Reshaping a helical minibinder against a DUF1844 protein

A lone tryptophan, on a helix rich in glutamate, marked the binding site on the target, a DUF1844 domain-containing protein from Mesoaciditogaceae. All structures and binding outcomes described here came from computational prediction, not from measurement.

Target sequence, possibly one domain of the protein: MMEEENKTDNSEEERSKIYLSPKELISLTFEIIEEKVWISMGLVSDTDGNLHRSKEDAKFLIDILLKMSEVMDQKFEKQEVLEIKNQLSNLQLNFVNQFKEQ

Starting binder, 90 residues: DEEELLEFRIRRFERTIKFIKFLKDIYEELEEAKDDLRRRGAFEGEGGKRLERRFERMLKVIKTLIKLLSLVAERKARRILDQIIEEARR

Backbone model:
């Protein structure tokens, strides 16, 4: 009760404010999924410190990223499209190398 | 052009950092709400313990997402650093 005035004046309206445009949100989502592909290939540790190698998971996530890139190619700037294509090429190459059954 | 590529990569890195900060602020707010509920006895009894587990799961999910974004940020920082080092070698 006695601290309401300080709290009301400052904390209600000054929470961290961020705006992510739809394109920025999609770009960030793409990058999060990309990191999970590396984890699913067993090349990077997950957030729990463990490796979570799964061919099925890596394939599924790469397929999702490929479909996202098809739409992103139409809307995103040239530099981002080129970066995304480079990232996808690296993921696909490593997928083949890691699972060797294609 | 190398300069444009570096600026692009820095902007993407900054977006990731801003989103991490946003999630950390949400995490802190939820922790405060959990502490307030605990002080009010909301987690006592069978139903209260279920509520507490839901709160803890929600906090764990947000913390995990923050950790994942931190891995993304680390990869982006590495890519920027590698580019700077490569350009300095020329």
């Amino acid at each position: 009760m006695m601290e309401e005035e300080n709290k009301t004046d400052n904390s209600e309206e000054e929470r961290s404010k961020i705006y992510l445009s739809p394109k920025e949100l999609i770009s960030l989502t793409f990058e999060i999924i990309e990191e999970k592909v590396w984890i699913s290939m067993g090349l990077v540790s997950d957030t729990d410190g463990n490796l979570h190698r799964s061919k099925e998971d890596a394939k599924f996530l790469i397929d999702i990223l490929l479909k996202m890139s098809e739409v992103m190619d139409q809307k995103f700037e040239k530099q981002e499209v080129l970066e995304i294509k480079n990232q996808l090429s690296n993921l696909q190459l490593n997928f083949v190398n890691q699972f060797k059954e294609q | 052009d190398e300069e444009e590529l570096l600026e692009f990569r820095i902007r993407r890195f900054e977006r990731t950092i801003k989103f991490i900060k946003f999630l950390k602020d949400i995490y802190e707010e939820l922790e405060e709400a959990k502490d307030d509920l605990r002080r009010r006895g909301a987690f006592e009894g069978e139903g209260g313990k279920r509520l507490e587990r839901r709160f803890e799961r929600m906090l764990k999910v947000i913390k995990t997402l923050i950790k994942l974004l931190s891995l993304v940020a680390e990869r982006k920082a590495r890519r920027i650093l590698d580019q700077i080092i490569e350009e300095a070698r020329r």

The binder's first helix lay against target Ile18, Leu20 and Leu28, and its second against target Ile32, Trp38 and Thr47. Both brought basic side chains to the target's glutamates. Each mutant was made from the running best, initially the starting design, and compared with it.

The first mutant, L68M/L69F, replaced two leucines on the second helix. Leu68 had touched target Lys36 and Thr47, and Leu69 target Leu28 and Ile32. Predicted affinity decreased, and the pair was dropped. The complex could not be modelled reliably. Crowding was a possible cause, but neither replacement could be singled out.

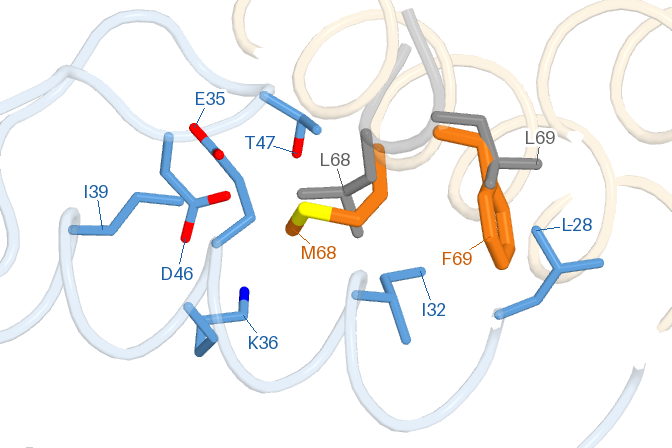
L68M/L69F near target Leu28, Ile32, Lys36 and Thr47, with old side chains gray, new ones orange and target residues blue. Here and below, any dashes link polar atoms that lie close in one sampled model; a bond that most other predictions lack is treated as absent in the text.

R15E/F22L/I26L altered the first helix, where Arg15 formed a salt bridge with target Glu24, Phe22 rested on target Ile18, and Ile26 met the target's own Arg15. Predicted affinity was essentially unchanged, so the starting design stayed. The binding mode was too uncertain to show what any of the new side chains did.

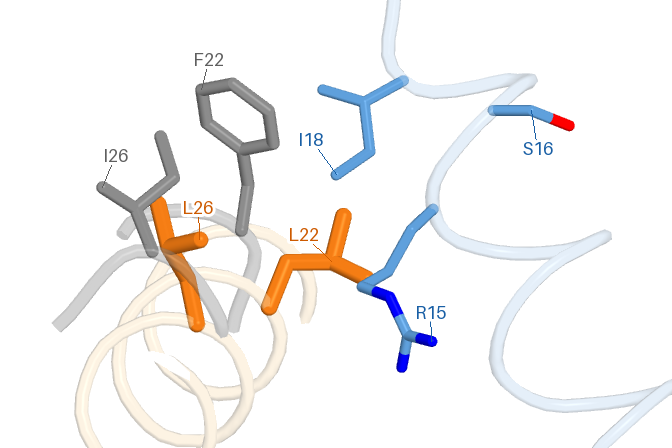
F22L/I26L beside target Arg15, Ser16 and Ile18.

In L68F/V72E, the leucine against target Lys36 and Thr47 changed along with a valine lying on target Glu31 and Glu35. The mutant underperformed in silico and was discarded. No dependable arrangement emerged. A new carboxylate between two glutamates might have been repelled, though the larger ring at position 68 could also have been responsible.

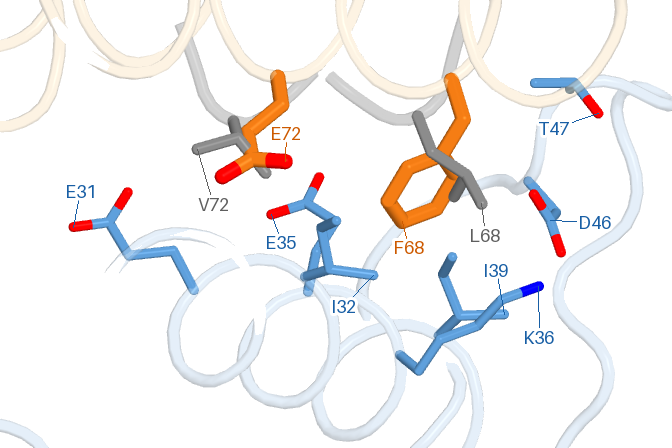
L68F/V72E near target Glu31, Glu35, Lys36 and Thr47.

Next came R12K/F22A/E32R. Binder Arg12 had paired with target Glu31 and Phe22 had covered target Ile18, while Glu32 had no persistent partner. Predicted affinity increased, making this the running best. Lys12 bridged target Glu31 and Glu80 and hydrogen-bonded to Ser27. Binder Ala22 only grazed target Ser16 and Ile18, Arg32 stayed free, and Phe8 gained target Glu77. Lysine seemed well suited to the acidic cluster, but the credit belonged to the group.

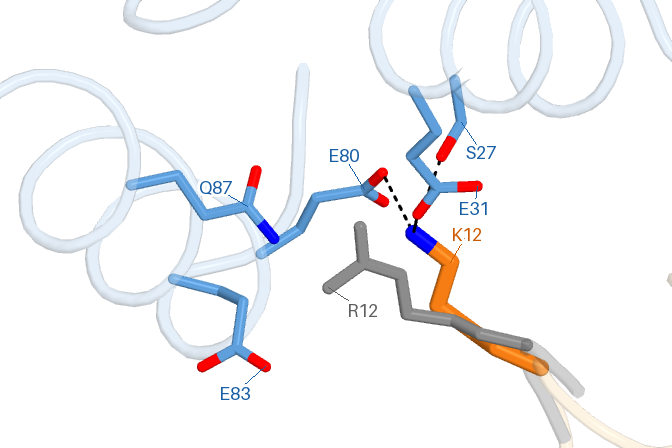
R12K among target Ser27, Glu31, Glu80, Glu83 and Gln87.

K67E/K76R changed two binder lysines, the first resting on target Thr47 and the second paired with target Glu31. The predicted effect was neutral, and neither was kept. Glu67 still touched the threonine, and Arg76 retained the salt bridge and added a hydrogen bond to target Ser27. Binder Arg79 also reached target Glu31, but Lys12 lost Ser27 and Phe8 lost Glu77, suggesting that contacts had merely been traded.

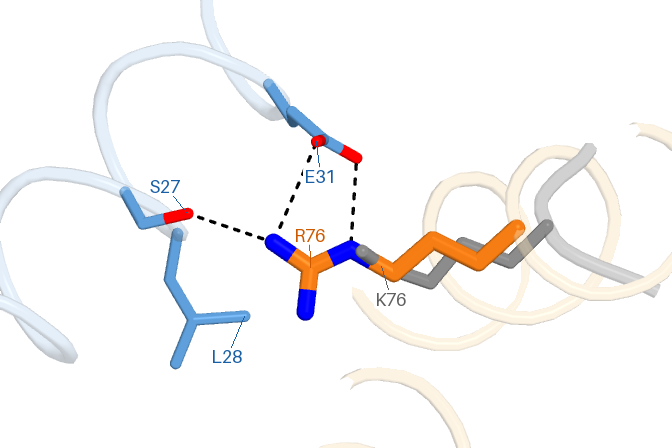
K76R beside target Ser27, Leu28 and Glu31.

R15Y put an aromatic ring in place of the binder arginine that paired with target Glu24 and hydrogen-bonded to the backbone of Tyr19. Predicted affinity was lower, and the arginine stayed. The model gave no trustworthy placement for the binder. The ring may have fitted poorly while giving up the arginine's polar interactions.

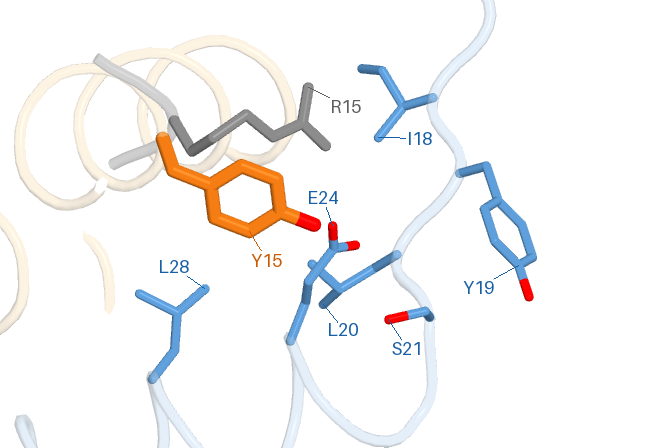
R15Y near target Tyr19, Leu20, Glu24 and Leu28.

L69F was then tried alone, replacing the leucine that sat on target Ile32. Predicted affinity decreased sharply, and the mutant was rejected. Again the complex was poorly defined. Both mutants containing Phe69 had now fared badly, which suggested that this spot lacked room for a rigid ring.

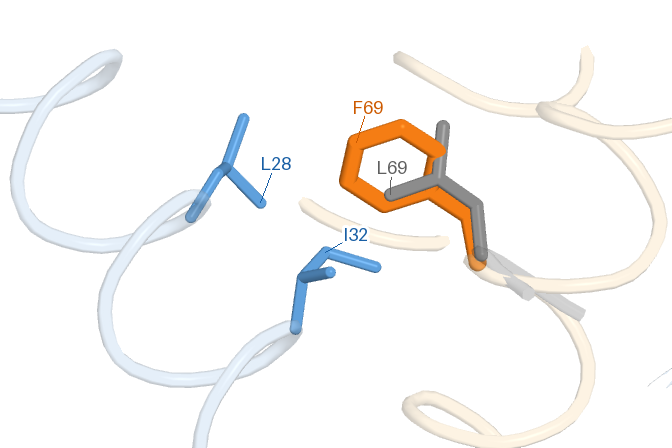
L69F against target Leu28 and Ile32.

R32K exchanged one basic residue for another at a binder position with no lasting target contact. Predicted affinity hardly moved, so Arg32 remained. The lysine found no partner either, as might be expected of a conservative replacement outside the interface.

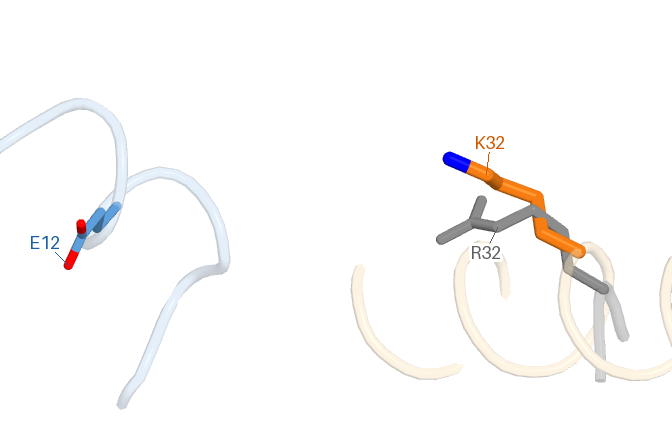
R32K with target Glu12 nearby.

M58E introduced a charge on the second helix, where the methionine had not engaged the target. This mutant outperformed the running best in silico and took its place. Glu58 did not engage the target either, so the contacts left the gain unexplained.

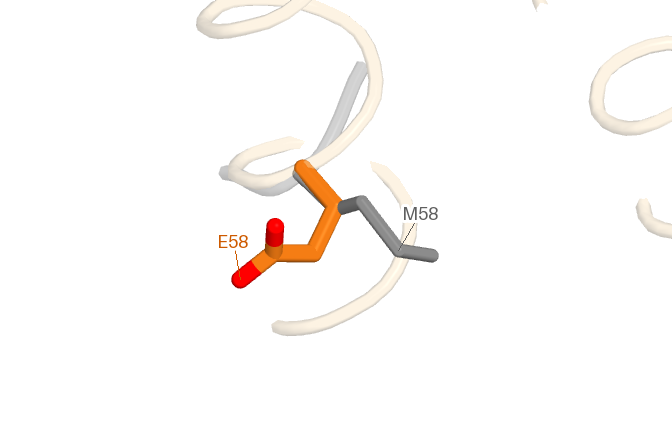
M58E, with no target residue close enough to be drawn.

E29V removed a binder glutamate that had paired with target Arg15 in the starting design but no longer held a steady contact. The predicted effect was negative, and Glu29 was retained. The valine had no partner, and binder Arg15 gained packing on target Glu24, neither of which accounted for the loss. Valine's low helix propensity may have mattered at this position.

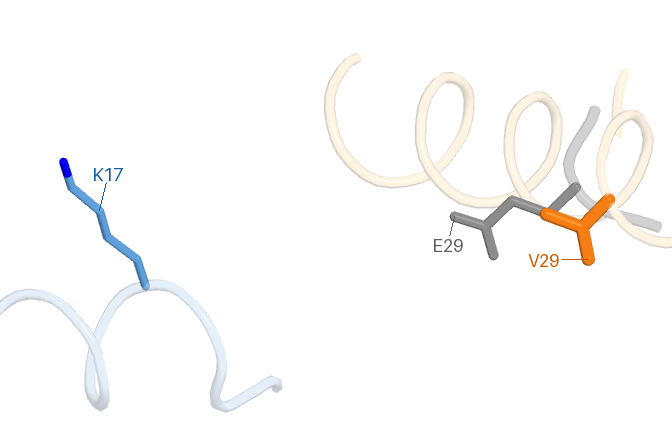
E29V near target Lys17.

R15L placed a hydrophobic side chain where the binder's arginine formed its salt bridge with target Glu24. Predicted affinity decreased, leaving the running best in place. Leu15 lay against target Glu24 and Leu28, while binder Arg79 lost its salt bridge to target Glu34. In this background, the new packing apparently did not repay the lost charge pairing.

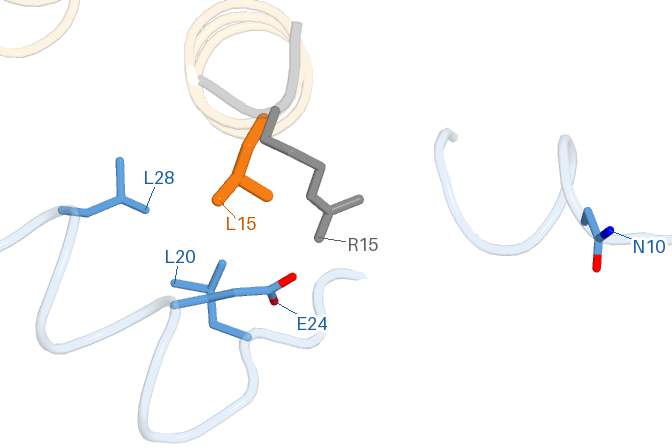
R15L beside target Leu20, Glu24 and Leu28.

D36S/L71M combined a replacement at binder Asp36, which had no regular partner, with one at Leu71, which leaned on target Glu35. Predicted affinity was higher, and both were carried forward. Ser36 stayed clear of the target, while Met71 kept Glu35 and also reached target Ile39. A longer, flexible chain finding more hydrophobic surface was a plausible reason, although L71M was never tested alone.

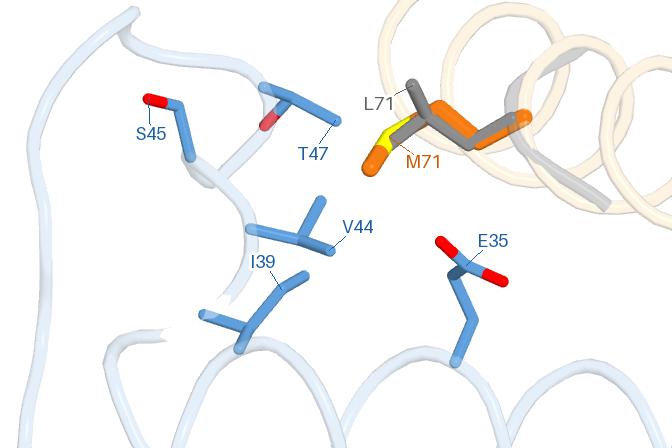
L71M near target Glu35, Ile39, Val44 and Thr47.

F19V/K76Q shrank the binder phenylalanine covering target Ile18, Leu20 and Leu28, and neutralized the lysine paired with target Glu31. The predicted effect was positive, and this became the running best. Val19 kept Ile18 and Leu20, and Gln76 packed against Glu31 and hydrogen-bonded to it. Binder Lys12 left target Ser27 and Glu80 to bridge Glu83 and lie against Glu31. Binder Glu4 gained target Gln79, and binder Arg15 lost its bond to the target's Tyr19 backbone. The first helix seemed to have resettled, though the two replacements could not be separated.

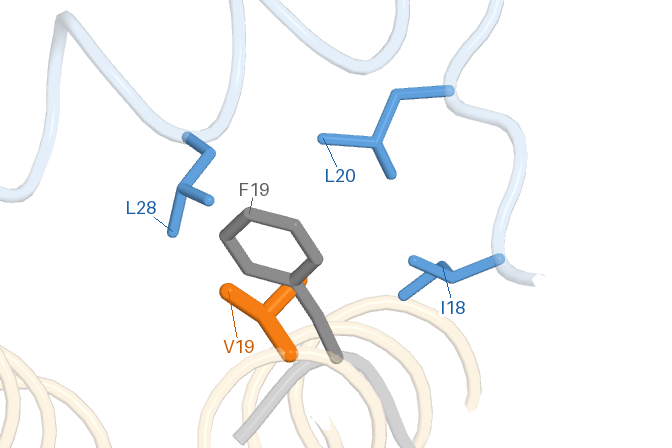
F19V against target Ile18, Leu20 and Leu28.

R40K changed a binder arginine that lay away from the target. Predicted affinity stayed level, and the replacement was not adopted. Lys40 preserved the charge and likewise made no steady contact.

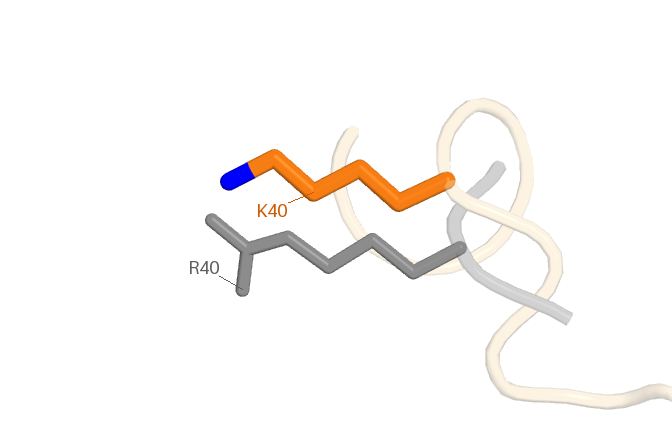
R40K, with no target residue within drawing range.

R15L/E52K/R57M revisited binder Arg15, which now packed against target Leu20 and Glu24 without a salt bridge, and changed two residues that had no target partners. The mutant performed about as well as the running best in silico and was set aside. Leu15 held the same neighbors, and Lys52 and Met57 touched nothing consistently. Binder Arg11, Thr16 and Arg79 gained target Glu80, Leu28 and Glu31, respectively, while Glu4 lost a hydrogen bond to target Gln79. Leucine may have cost less with no salt bridge left to break, but the accompanying replacements clouded the comparison.

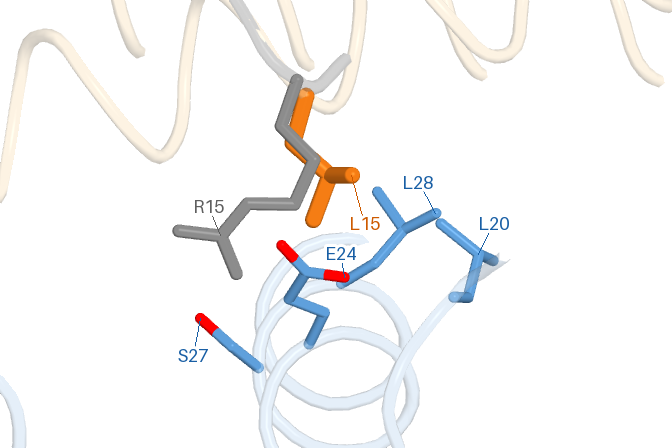
R15L among target Leu20, Glu24, Ser27 and Leu28.

R15V put a short, branched side chain in place of the same arginine on target Leu20 and Glu24. Predicted affinity increased, and the replacement was kept. Val15 touched only Glu24. Binder Phe8 gained target Phe76, Thr16 gained Leu28, and Lys12 hydrogen-bonded to Gln87. In exchange, binder Val19 lost target Ile18, Leu69 lost Leu28, and Glu4 lost its hydrogen bond to Gln79. With the salt bridge already gone, a compact residue may have let the helix seat better than the bulkier tyrosine or leucine could, although those were tested in other backgrounds.

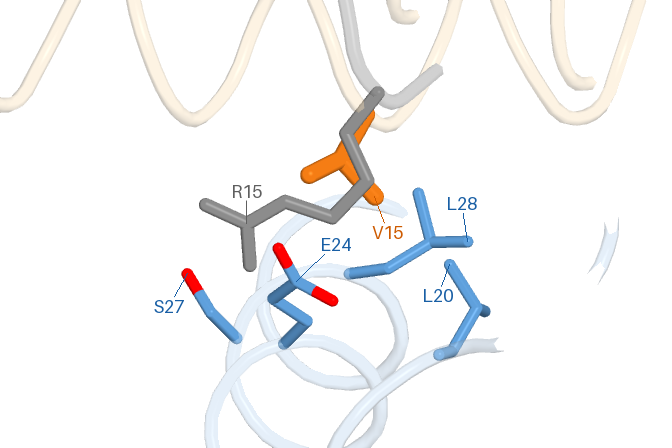
R15V among target Leu20, Glu24, Ser27 and Leu28.

That mutant was the best overall, with a confidently modelled interface and far higher predicted affinity than the start. It carried R12K/R15V/F19V/F22A/E32R/D36S/M58E/L71M/K76Q.

Final binder: DEEELLEFRIRKFEVTIKVIKALKDIYEELERAKDSLRRRGAFEGEGGKRLERRFERELKVIKTLIKLLSMVAERQARRILDQIIEEARR

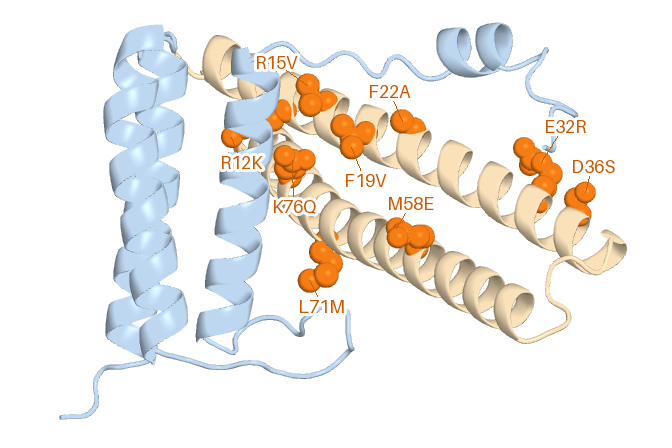
The final complex, with the target pale blue, the binder pale orange and side chains that differ from the start as orange spheres.

For this target, the predictions favored basic side chains facing the glutamates. Binder Lys12 paired with target Glu31 and Glu83, Arg9 with Glu83, Arg11 with Glu80, Arg75 with Glu35 while lying on Trp38, and Arg79 with Glu34. Not every charge pair was needed, since the best design had valine at binder position 15 and glutamine at 76.

Between these charges, the predictions favored mostly aliphatic packing. Small binder residues Val15, Thr16, Val19 and Ala22 met target Glu24, Leu28, Leu20 and Ile18, respectively, with binder Phe8 farther along on target Phe76. Binder Leu68, Leu69 and Val72 surrounded target Ile32, and flexible Met71 reached Ile39. Of these preferences, only those at positions 15 and 69 were tested individually. Away from the interface, glutamate was preferred at binder positions 29 and 58, for reasons the contacts did not reveal. The predictions argued most strongly against phenylalanine at binder position 69, and also against tyrosine at 15, leucine there while the arginine still held its salt bridge, and the combination of a ring at 68 with an acid at 72.